Engineer: The target is a DUF3558 domain-containing protein from Actinomycetes, and the binder is a 91-residue minibinder.

Target: MIRLVPVLLLALTACATTSPTAPKFEDTDPCSLLASGDAGQLSGSPARTGRSCHFPFDSLTVRLTMLSAKYADESQKLLSGGGYGGVVDGGQEGERDDRPLTSKCVDSSGEVTCDAVVEVRDGQLIGLKVLQRSHDLNVVGQVTQGLAARALERLPK

Starting binder: MIIVEIYSEKAKTPYSFPYLNIDVEDDSGRKFRFSYSVPNADELESDGLLERIRAESEEELEEALKKLKKYKRAVDYFLFHKKLFLKSLKQ

Modelled complex:
Amino acid sequence: MIRLVPVLLLALTACATTSPTAPKFEDTDPCSLLASGDAGQLSGSPARTGRSCHFPFDSLTVRLTMLSAKYADESQKLLSGGGYGGVVDGGQEGERDDRPLTSKCVDSSGEVTCDAVVEVRDGQLIGLKVLQRSHDLNVVGQVTQGLAARALERLPK
Amino acid sequence: MIIVEIYSEKAKTPYSFPYLNIDVEDDSGRKFRFSYSVPNADELESDGLLERIRAESEEELEEALKKLKKYKRAVDYFLFHKKLFLKSLKQ
Repeated sequence: MIRLVPVLLLALTACATTSPTAPKFEDTDPCSLLASGDAGQLSGSPARTGRSCHFPFDSLTVRLTMLSAKYADESQKLLSGGGYGGVVDGGQEGERDDRPLTSKCVDSSGEVTCDAVVEVRDGQLIGLKVLQRSHDLNVVGQVTQGLAARALERLPK
Repeated sequence: MIIVEIYSEKAKTPYSFPYLNIDVEDDSGRKFRFSYSVPNADELESDGLLERIRAESEEELEEALKKLKKYKRAVDYFLFHKKLFLKSLKQ
């Protein structure tokens, strides 16, 4: 009678689930951080380019970029001409997890572009560029903050 | 010589949250808005933060920020961004 206990133990070792238990920031697919419903419905598939992802929503487009940079440095760049600072809650189910966000929105001929950075951790940022045909910068700015919250909620802790 | 206003703002889209806003205007007329998302608007009402508060001095700002004791992280982040905003004039 052959014992398969060593084989089962090797299979449990193949549960090398202990090695990569959760994706780190640099291993996270940026296209996994937003989904249909986050700002309306997606009209097509997200498209990855390196550490960036393009999300084609019905009424707006989003480029999400995972950055290795200091929040203070990127925030200061966006605030140089005046801007927007704030906090977004990336927590889940009643656990608040406040993260700083800086953004700047510009209207050019009825198209609003909002650039934002949000801090995940020291040296780890999510950058957002949101484009929407609108004449209300505050509306697009609020959508941008909501998208930052959605991305933070999906990022592995 | 800065002017600070604290007020709430409703969510303008189904994809956003209600906010507690803190607006800063410096001596040069540059404007900075700090926002703190508040998913539970009952917290703003129970804390008396539905009314606009204006501060035109550091003493008035310190007093206004005392109303935000429940929101310590918001105050800390506001002061951090205010420092960056004021510093950005020199860069």

What does the site look like?

Analyst: It centres on an exposed target strand, Y84 to D89. On one side lie the target's R96 to T102 and a helix bearing Y71 and L79; on the other, a helix bearing Q142 and Q145 and a loop around A39. All structures here, and all verdicts on binding, are computed rather than measured.

Engineer: What does F32Q/Y77R/H81W do to the binder?

Analyst: That mutant is predicted to bind worse. Originally, binder F32 rests on target L79, Y84 and G85, binder Y77 covers target V87, D98 and P100, and binder H81 hydrogen-bonds to target Y71. The mutant cannot be placed reliably, so its contacts are unknown.

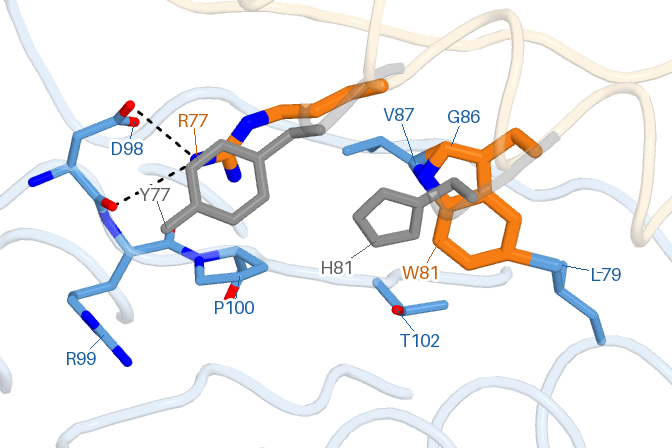
H81W and Y77R near target V87, D98 and P100, with old side chains gray, new ones orange and target residues blue. Throughout, dashed lines are the polar contacts of just the one model drawn; the description keeps to bonds found in a majority of the models.

Engineer: And T13Y/L84H?

Analyst: It is predicted to bind far more weakly than the start. Binder T13 grazes target V139, Q142 and V143, and binder L84 grazes target A72, S75 and L79. These spots may not accept rings, but there is no dependable structure to check.

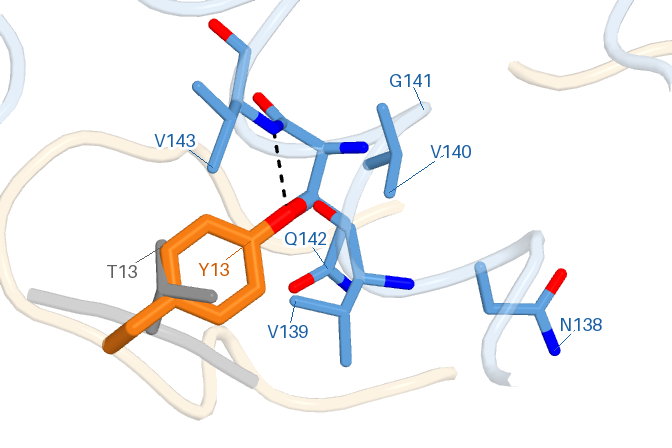
T13Y beside target V139, Q142 and V143.

Engineer: How about E9L/H81L?

Analyst: The calculation disfavors it. Binder E9 only brushes target Q142, while binder H81 lies against target Y71 and P100. Leucine cannot reproduce histidine's hydrogen bond, a possible cost, though the mutant's position is uncertain.

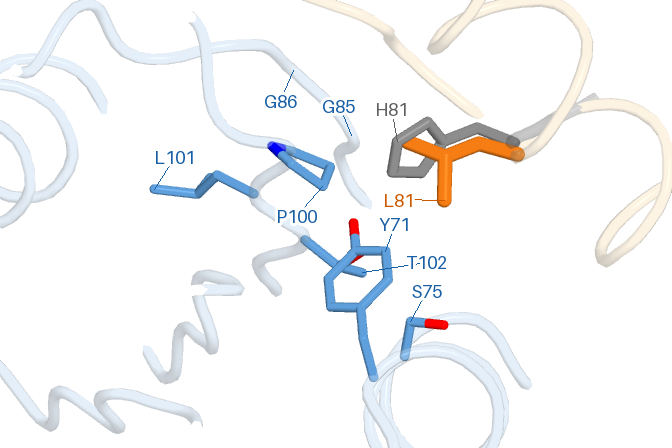
H81L near target Y71, P100 and T102.

Engineer: What about K12T/Y36S/H81F?

Analyst: Predicted binding is weaker. In the start, binder K12 lies on target V139 and Q142, and binder Y36 covers target V87 and hydrogen-bonds to target R96 and D98. No trustworthy arrangement emerges, but serine probably lacks that reach, and phenylalanine lacks histidine's polar atoms.

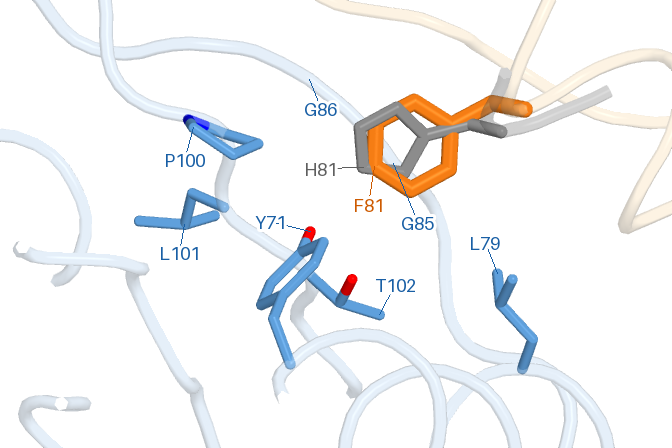
H81F near target Y71, L79 and P100.

Engineer: And R33Q/F34Q/H81W?

Analyst: It is predicted to bind much worse, so the start remains the current lead. Binder R33 pairs with the target backbone, and binder F34 lies across target G85, G86 and V87. Glycines leave a flat surface suited to a ring, which glutamine may cover poorly. However, the complex is unresolved and H81 changes too.

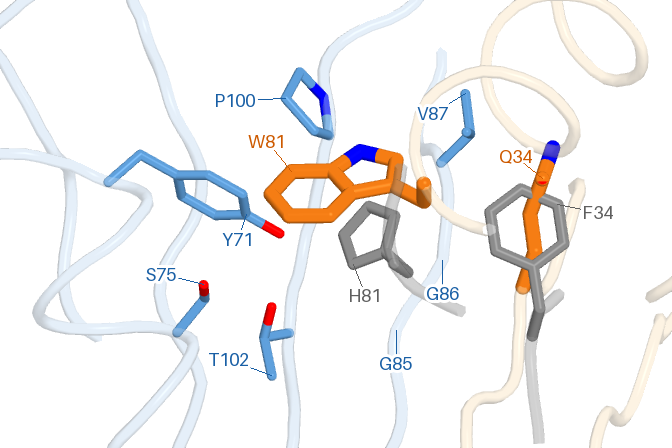
H81W and F34Q around target Y71, G86 and V87.

Engineer: What happens with E5D/Y19R/Y77I?

Analyst: This mutant is predicted to bind far more tightly and becomes the current lead. Binder Y19 hydrogen-bonds to target Q145; arginine keeps that bond and adds target Y84 and N138, plausibly because its branched tip donates in several directions. Binder I77 covers target V87, D98 and P100 as tyrosine does, and position 5 has no steady contact. Binder Y15 also gains target V143 and R150 while losing its bond to target G40. No single mutation can take the credit.

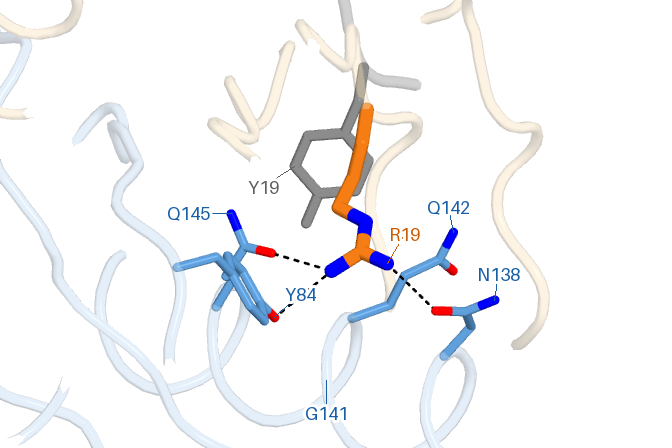
Y19R among target Y84, N138, Q142 and Q145.

Engineer: How does K12Y/K70Q compare with that?

Analyst: It is predicted to bind about equally well, so the current lead stays. Binder Y12 keeps lysine's packing and backbone bond to target Q142, and also reaches target N138, which binder R19 releases. Position 70 remains off the interface.

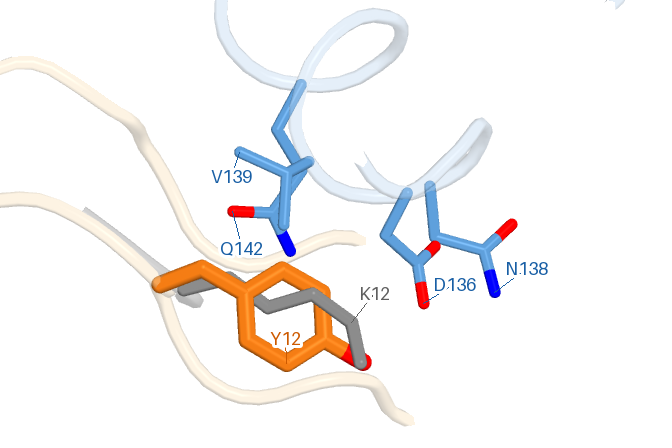
K12Y beside target N138, V139 and Q142.

Engineer: And Y15I/R19Y?

Analyst: The calculation strongly disfavors it. Binder Y15 spans target D38, A39, G40 and V143, with a backbone bond to target R150; isoleucine retains only A39 and V143. Restoring binder Y19 trades the bonds to target Y84, N138 and Q145 for one to the backbone of target Q142. Either loss could matter.

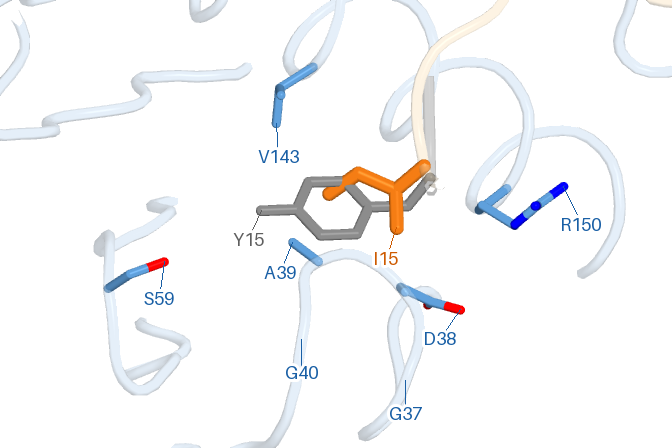
Y15I near target D38, A39, G40 and V143.

Engineer: What about A11G/E43S?

Analyst: It is predicted to bind worse. Binder position 11 skims target Q142 either way, while S43 gives up glutamate's light touch on target R96. Neighbouring binder K12 loses its hold on target Q142, so glycine may be loosening the loop.

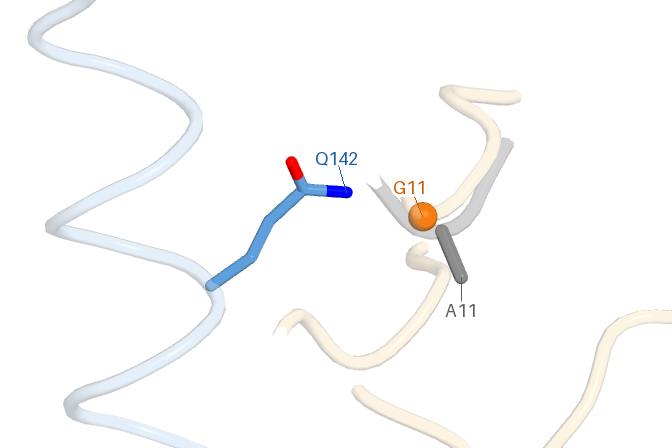
A11G beside target Q142.

Engineer: And R33H/E63K/K87E/S88V?

Analyst: The calculation favors it, and all four mutations enter the current lead. Where binder S88 scarcely meets the target, valine nestles against target Q76, L79 and S80, a plausible nonpolar gain, though not an isolated one. Binder H33 still rests on target Y84 but here lacks arginine's backbone bond to target G85. Binder position 87 stays marginal, and 63 stays clear.

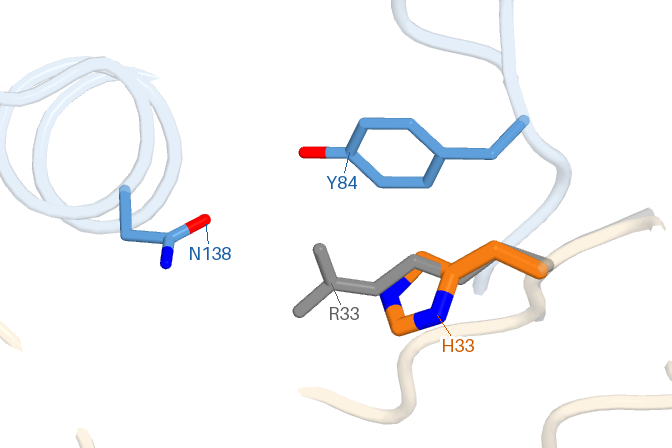
R33H near target Y84 and N138.

Engineer: What does E9Q/K12E/E43W do?

Analyst: Predicted binding is essentially unchanged, and the mutant is not kept. The hydrogen bond from binder position 9 moves from target Q142 to N138. Binder E12 preserves lysine's contacts despite the reversed charge. Binder E43, salt-bridged to target R96 in the current lead, gives way to a tryptophan lying against that arginine, perhaps an even trade.

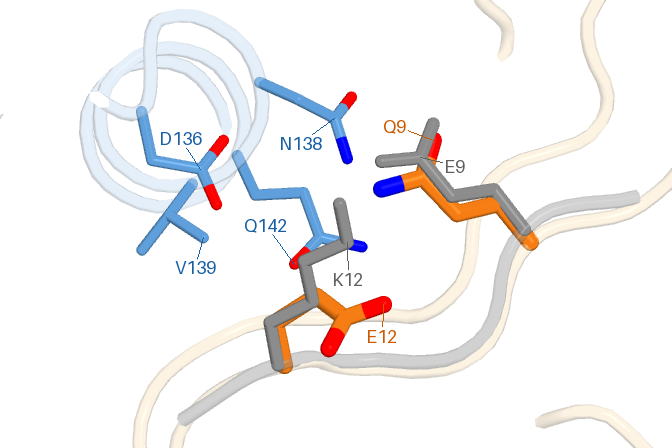
K12E and E9Q near target N138, V139 and Q142.

Engineer: How about K12T/F34M/S35G/V88R?

Analyst: It is predicted to bind much more weakly. Binder M34 touches only target G86, where the ring also covers G85 and V87. Binder G35 loses serine's contact with target Y84 and backbone pairing with target G85. Binder R88 leaves valine's patch for target A72, and binder T12 bonds to target Q142 but loses lysine's packing. The cost may be spread across these losses.

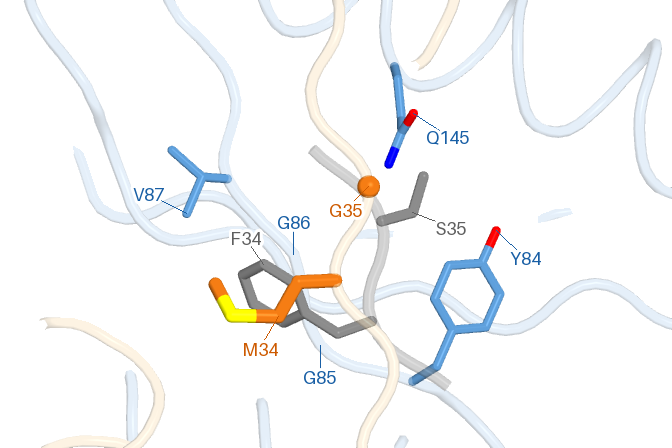
S35G and F34M along target Y84 to V87.

Engineer: And S8A/S28D?

Analyst: The calculation finds little difference, so the current lead stands. Neither position engages the target steadily, before or after.

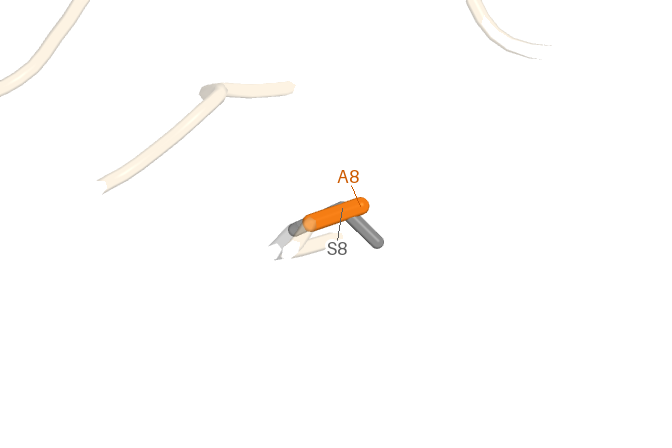
S8A, with no target residue close enough to draw.

Engineer: What about N40D/L79F?

Analyst: It is predicted to bind about the same and is not adopted. Both binder positions lie off the interface. A close approach of like charges, binder R73 and target R99, disappears without evident benefit.

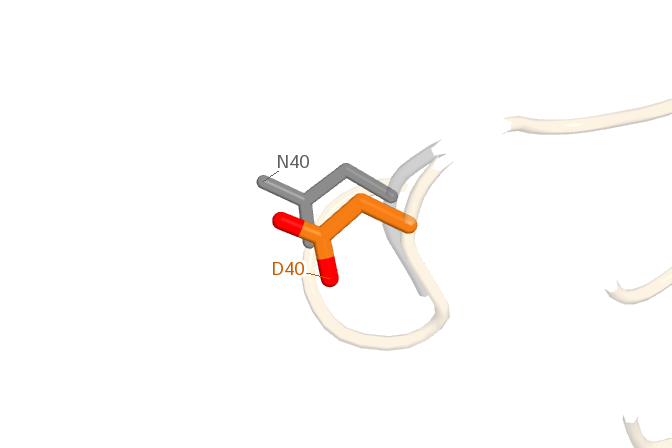
N40D, with no target residue nearby.

Engineer: And V4A/N40D/D42E?

Analyst: Predicted binding holds level, leaving the current lead in place. That fits, since none of these side chains, old or new, has a lasting target contact.

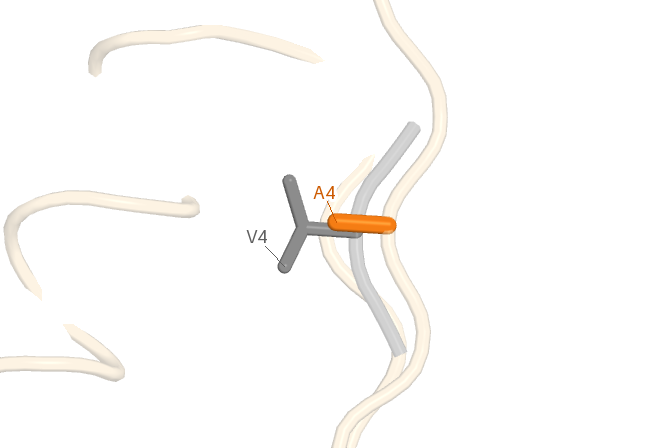
V4A, with no target residue in range.

Engineer: How does L79F/K82Y fare?

Analyst: It is predicted to bind better and becomes the current lead. The contacts do not explain why: both positions are on the binder's third helix, and neither holds the target before or after. L79F is neutral alongside N40D, which hints at K82Y or the pairing, without proving either.

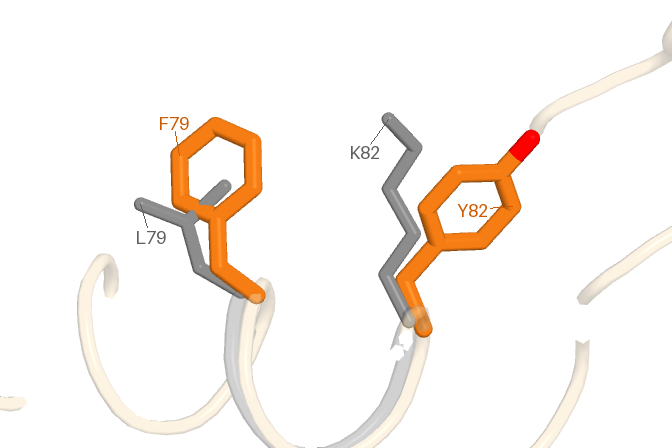
L79F and K82Y, with no target residue close enough to show.

Engineer: And R19D/F32L/Y36R/A74L?

Analyst: It is predicted to bind more weakly. Binder D19 bonds to target Q142 and Q145 but loses arginine's link to target Y84. Binder R36 replaces tyrosine's hydrogen bond to target D98 with a salt bridge, yet sits near target R96, where repulsion may offset it. Binder L32 loses phenylalanine's faint contacts, and position 74 remains peripheral.

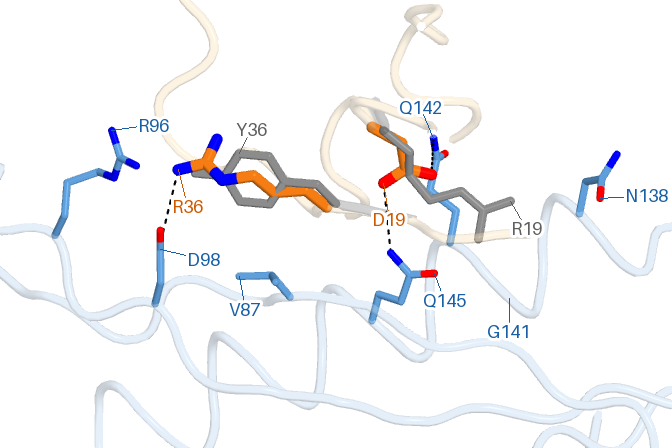
Y36R and R19D near target R96, D98, Q142 and Q145.

Engineer: Which design comes out best overall?

Analyst: The one carrying E5D/Y19R/R33H/E63K/Y77I/L79F/K82Y/K87E/S88V. It is predicted to bind far better than the start, with a confidently modelled interface.

Its sequence: MIIVDIYSEKAKTPYSFPRLNIDVEDDSGRKFHFSYSVPNADELESDGLLERIRAESEEELEKALKKLKKYKRAVDIFFFHYKLFLEVLKQ

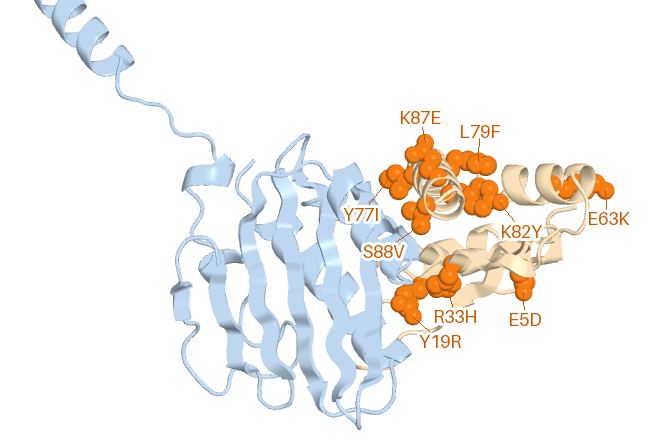
The whole final complex, with the target pale blue, the binder pale orange and side chains that differ from the start as orange spheres.

Engineer: So what does this target want from a binder?

Analyst: The predictions favor a binder strand, positions 33 to 37, paired with the backbone of target G85 and V87. Binder F34 lays a ring over the glycines, and Y36 hydrogen-bonds to target D98.

On one flank, they favor a long hydrogen-bond donor at binder 19, reaching target Y84 and Q145, and a broad aromatic at 15 against the target loop. The binder backbone at 10 and 12 holds target Q142, with lysine, tyrosine or glutamate tolerated at 12. On the other flank, they favor nonpolar side chains along the binder helix, I77, F80, L84 and V88, plus H81, which both packs and hydrogen-bonds at target Y71.

Because the mutations come in groups, individual preferences are inferences. Still, the predictions disfavor every mutant that replaces binder H81 or removes the ring at 15, 34 or 36. They also argue against glycine at binder 11 or 35, arginine at 88, and a positive charge beside target R96.